# Side-chain changes in a minibinder against a UspA domain-containing protein

The target is a UspA domain-containing protein from an Actinomycetota bacterium.

Target sequence: MTTGNEPNLNEGSPRLTTFVVGVDVSPESLYSLDLAAAIGAPHDVKLVVVHVRTHPGSLGFTPGAAGEYEKSMHEVDDLVHVEVSKRLADYSGESTVVMRDGHVGHELLDVAEEVDADLVIIGHRSHGPVRDAILGSAAASTVHHSHRSVLVAIPPRVGD

Starting binder sequence: MSEIYVEPDNEKITLEEFLKFLKTAPDGEYIAKFRRKDYIQILRFEKKGKGVFGISPEKEKIN

All structures and outcomes described here are computational predictions, and no binding was measured.

## The paired strand and its neighbours

In round 1, G54A is predicted to be advantageous and gives the current lead. Position 54 lies in binder strand 5, which pairs with the target backbone, and alanine keeps glycine's hydrogen bonds to target V152 and I154. Binder P57 also gains a backbone hydrogen bond to target Y31. Alanine is less flexible than glycine and may steady the paired strand.

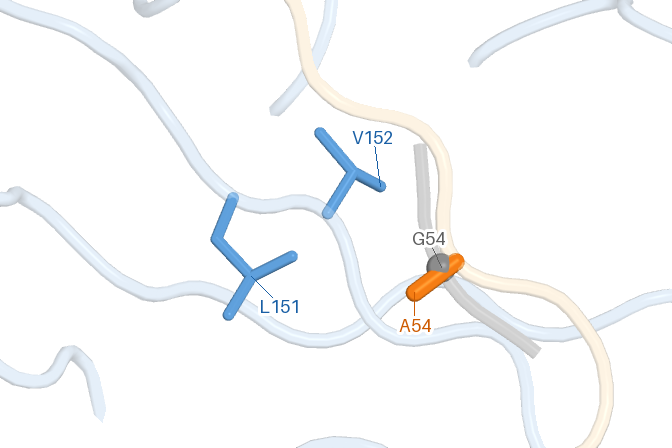
G54A beside target L151 and V152, with the old side chain in gray, the new one in orange and target residues in blue. In every panel, a dashed line is a polar contact in that particular model; the text counts only contacts that most of the models share.

Round 2 adds R36I+I55Y, with a predicted advantage, and both changes are carried forward. In binder strand 3, arginine 36 rests against target A38 and P42, whereas isoleucine keeps only P42. At position 55, isoleucine merely grazes target I154, while tyrosine lies against it. The broad ring may cover this nonpolar side chain better, although the round does not separate the two changes.

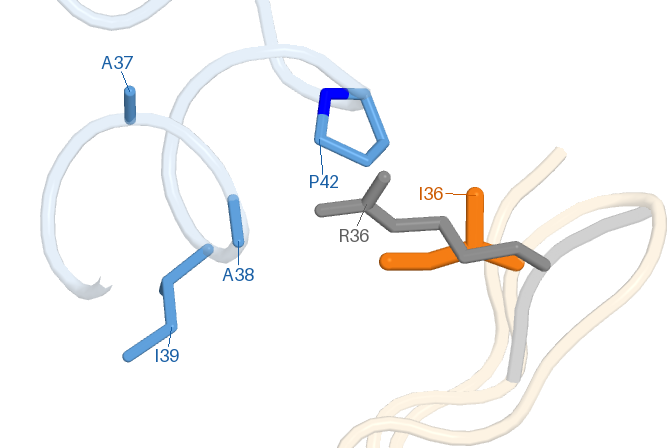
R36I with target A37, A38, I39 and P42.

## The helix contact and peripheral positions

L15F+F53Y, in round 3, is predicted to be tolerated, and the current lead stays as it is. In binder helix 1, leucine 15 contacts target T17 and H43, while phenylalanine reaches F19, I39, H43 and V45. In strand 5, tyrosine 53 keeps target V152 and I154 but trades V143 for L135. Binder K50 gains a hydrogen bond to the backbone of target S146, while binder L19, L22 and Q41 lose contact with target L119, S149 and L35, respectively. These gains and losses may cancel.

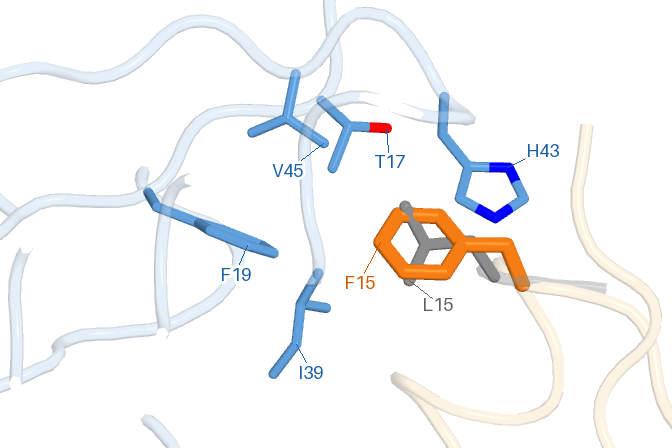
L15F with target T17, F19, I39, H43 and V45.

Round 4 tests I4T+K59H, which is predicted to be severely damaging. In the current lead, I4 of strand 1 only brushes target H43, and K59 of strand 5 has no lasting target contact. The variant cannot be placed reliably on the target, and these sparse contacts do not explain why.

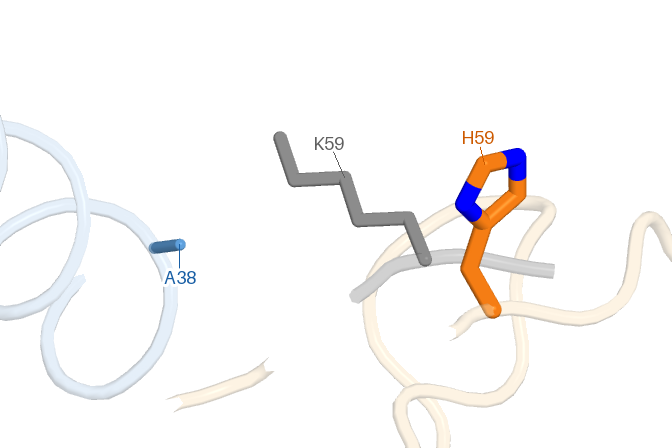
K59H near target A38, with the variant overlaid on the earlier design's pose.

For L15T+K59N in round 5, the prediction is strongly damaging. Threonine 15 keeps target H43 but loses T17, and position 59 remains without a steady partner. Binder F18 gains target I39, but binder L22, I36 and Q41 lose target S149, P42 and L35, respectively. A short, polar threonine may fill the helix contact poorly, though the change at 59 could also contribute.

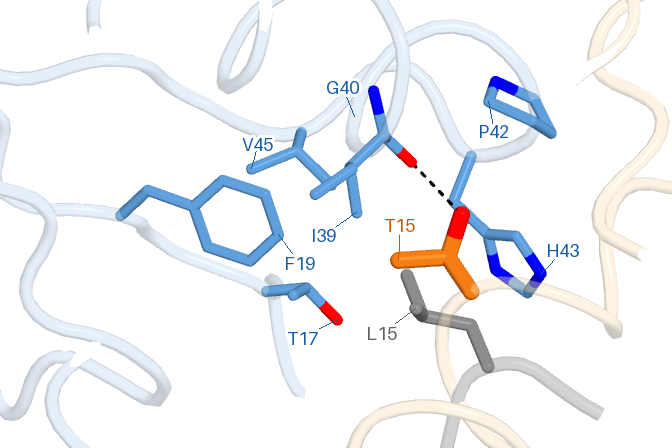
L15T with target T17, F19, I39, G40, P42, H43 and V45.

In round 6, E46I alone is predicted to be highly damaging. The glutamate, in binder strand 4, has no consistent contact with the target, yet replacing it leaves the binding arrangement uncertain. The contacts offer no explanation, although an effect on the binder's own fold is possible.

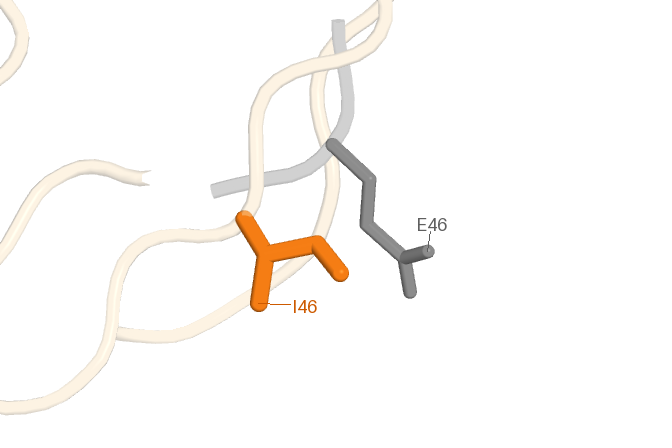
E46I, with no target residue close enough to be drawn.

## Along the binder sheet

Round 7 combines I36F+Y55I+P57I and is predicted to be very damaging. Phenylalanine 36 retains target P42, but isoleucine 55 loses the tyrosine's contact with target I154. Isoleucine 57 still meets target Y31 and L35, without the backbone hydrogen bond to Y31. Binder S56 loses its backbone pairing with target I154 and its contact with P156, and binder L43 leaves target L35. This end of the paired strand appears to loosen.

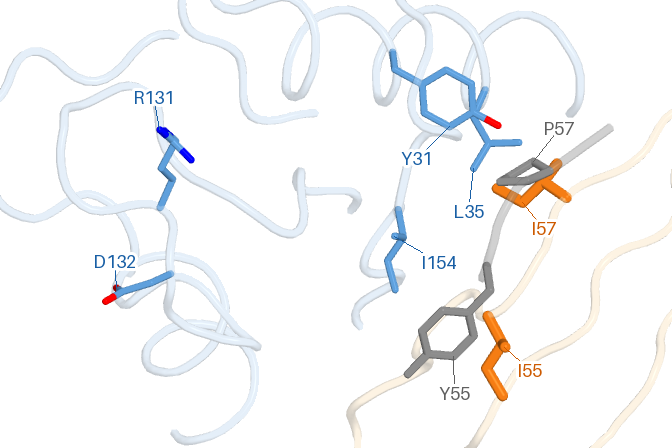
P57I+Y55I with target Y31, L35, R131, D132 and I154.

K59R is predicted to be tolerated in round 8 and is not carried forward. Lysine has no steady partner here, and arginine makes only glancing contact with target D34 and A38. The positive charge is preserved, and its approach to the acidic D34 seems too slight to matter.

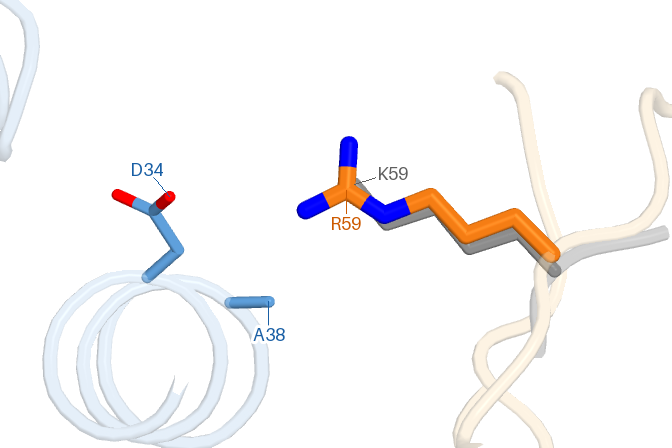
K59R with target D34 and A38.

Round 9 introduces G51V, a change predicted to be damaging. Glycine, at the start of strand 5, sits lightly against target V143 and V150. Valine makes firmer contact with V143, but binder L22 loses target S149. The added bulk may shift the binder enough to outweigh the local gain.

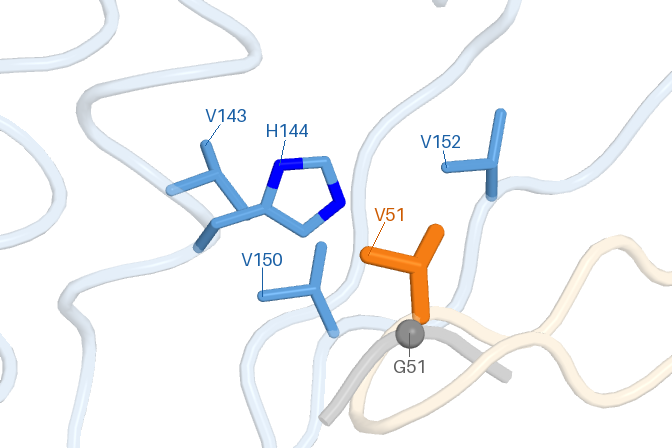
G51V with target V143, H144, V150 and V152.

With L43I in round 10, the predicted effect is severely damaging. Leucine in binder strand 4 sits against target L35, whereas isoleucine only skims L35 and I39. Binder L15 and L22 lose target T17 and S149, respectively, and binder P57 loses its hydrogen bond to target Y31. The two side chains are equal in size and similarly nonpolar, so branching next to the backbone is the likely problem.

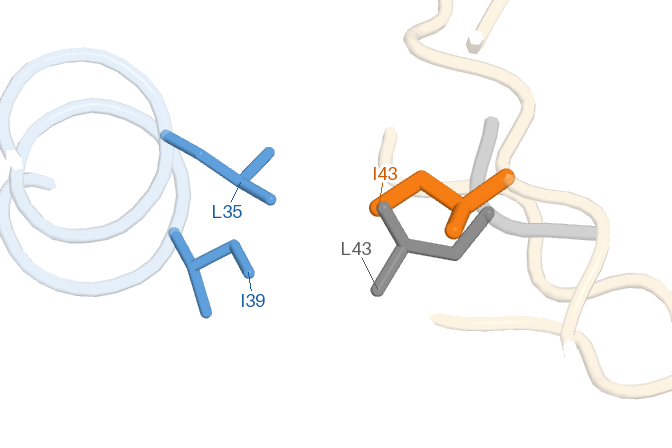
L43I with target L35 and I39.

Y55D, tested in round 11, is predicted to be strongly damaging. It removes the ring that covers target I154, and no dependable bound arrangement emerges. Aspartate is short, charged and a poor strand former, so it probably suits neither that nonpolar neighbour nor the backbone pairing.

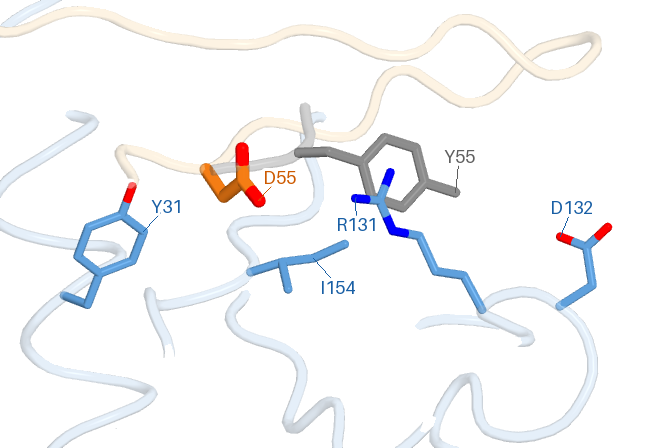
Y55D with target Y31, R131, D132 and I154.

Round 12 makes L43E+V52N, and the pair is predicted to be highly damaging. In the current lead, L43 contacts target L35, while V52 lies against target L151 and forms backbone hydrogen bonds with V150 and V152. The variant has no well-defined position on the target. Polar groups facing these leucines would plausibly be costly to bury, but either change could be responsible.

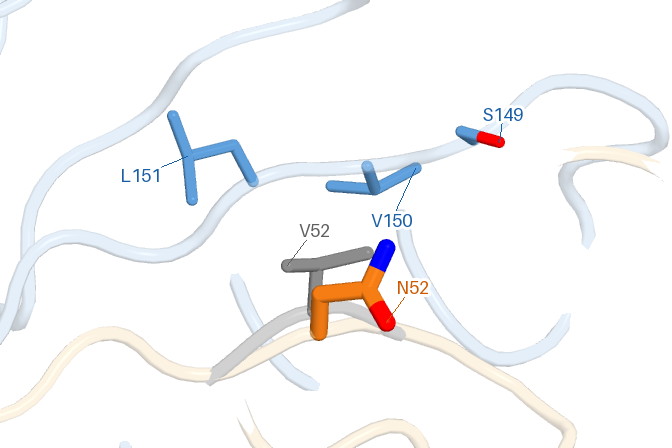
V52N near target S149, V150 and L151, with the variant overlaid on the earlier design's pose.

## The helix contact and the ends of the paired strand

In round 13, L15G+I36L is predicted to be very damaging. Glycine 15 gives up the side-chain contacts with target T17 and H43, making only a backbone hydrogen bond to H43. Leucine 36 keeps target P42 and adds A38. Binder K50 gains a hydrogen bond to target S146, and binder A54 meets target L151. However, binder L22 and Q41 lose target S149 and L35, and binder P57 loses its hydrogen bond to target Y31. Together with round 5, this suggests that position 15 needs a large nonpolar side chain.

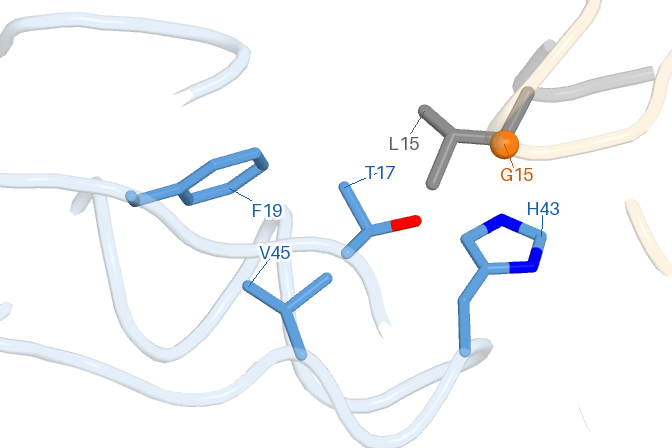
L15G with target T17, F19, H43 and V45.

The prediction for S2I+Y55I+P57N in round 14 is severely damaging. Isoleucine 2, in a binder loop, meets target P42 as serine does, while isoleucine 55 hardly reaches target I154. Asparagine 57 contacts and hydrogen bonds to target Y31 but gives up L35. Binder A54 and S56 both lose their backbone hydrogen bonds to target I154. Round 7 shares Y55I and a similar fraying, which suggests that tyrosine helps keep the strand paired, although position 57 also changes in both rounds.

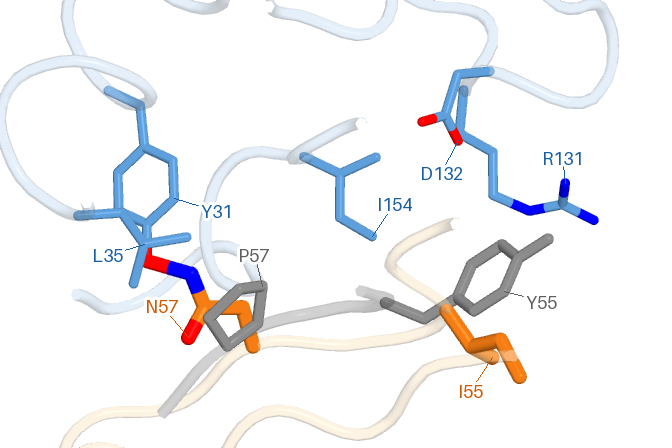
P57N+Y55I with target Y31, L35, R131, D132 and I154.

Round 15 applies K12T+L15F+P57L, which is predicted to be advantageous and becomes the current lead. Position 12, in binder strand 2, has no steady target contact before or after. Phenylalanine 15 keeps target H43 and exchanges T17 for the nonpolar F19, I39 and V45. Leucine 57 retains target L35 but releases Y31. Binder L22 swaps its packing with target S149 for a backbone hydrogen bond, binder Q41 hydrogen bonds to the backbone of target A38, and binder L43 gains target I39. Binder L19 and F34 lose target L119 and I39, respectively.

The aromatic ring seems well suited to this hydrophobic patch. It makes the same contacts in round 3 without a net gain, however, so the benefit can be assigned only to the combination.

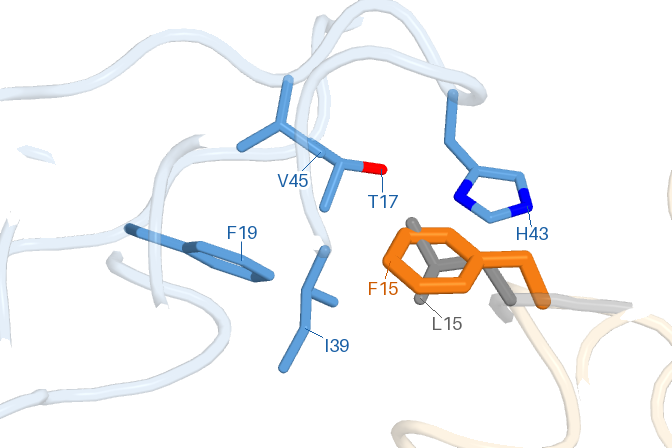
L15F among target T17, F19, I39, H43 and V45.

G51V+F53Y+K59R, in round 16, is predicted to be damaging and is not kept. Valine 51 presses against target V143 and V152, replacing glycine's faint contacts. Tyrosine 53 keeps target V152 and exchanges L135 for V130 and I154, while position 59 still has no steady partner. Binder K50 gains a hydrogen bond to the backbone of target H144, but loses target H147 and its backbone pairing with V150. The hydrogen bond from binder L22 to target S149 also disappears. G51V is a plausible cause, since it is damaging alone in round 9.

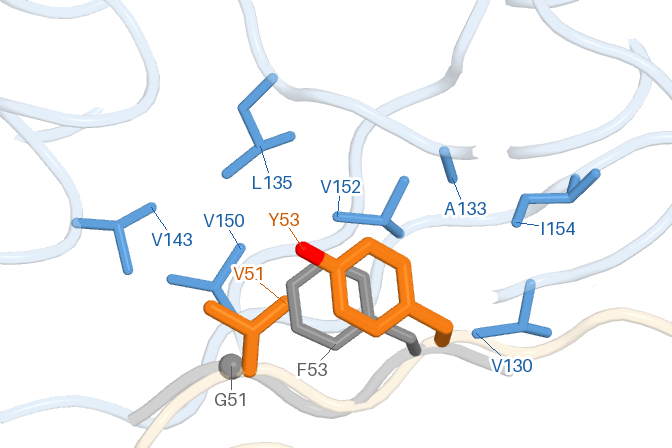
F53Y+G51V with target V130, A133, L135, V143, V150, V152 and I154.

## The interface as a whole

The best design comes from round 15 and carries K12T+L15F+R36I+G54A+I55Y+P57L. It is predicted to be far better than the starting binder, with moderate confidence in the modelled interface.

Final binder sequence: MSEIYVEPDNETITFEEFLKFLKTAPDGEYIAKFRIKDYIQILRFEKKGKGVFAYSLEKEKIN

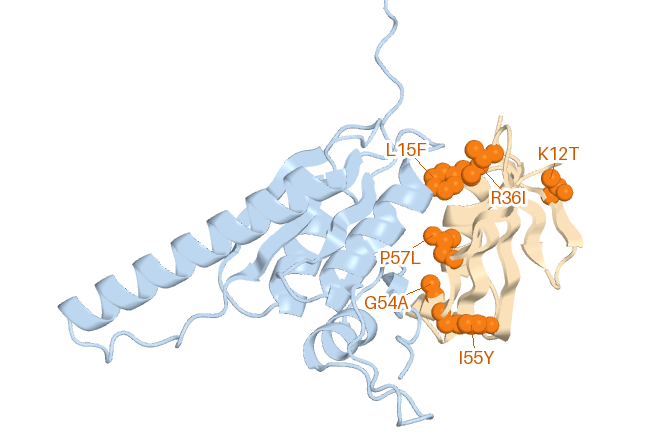
The whole final complex, with the target in pale blue, the binder in pale orange and side chains that differ from the start as orange spheres.

The predictions favor a binder that pairs a strand with target V150, V152 and I154 through the backbone of binder K50, V52 and A54. Along that strand, they prefer glycine to valine at 51 and alanine to glycine at 54. The favored design places nonpolar V52 against target L151, aromatic F53 against target L135 and V152, Y55 over target I154, and nonpolar L57 beside target L35.

Around the strand, the predictions favor a large hydrophobic residue at binder position 15, where phenylalanine reaches target F19, I39, H43 and V45. Binder L19 and L22 extend this nonpolar surface to target F19 and L119, binder I36 covers target P42, and position 43 prefers leucine even to isoleucine.

The predictions argue against aspartate at 55 and isoleucine at 46, although E46 has no steady target contact. With less certainty, because the changes occur in combination, they also disfavor small or polar residues at 15, isoleucine at 55, polar replacements at 43 and 52, and I4T+K59H.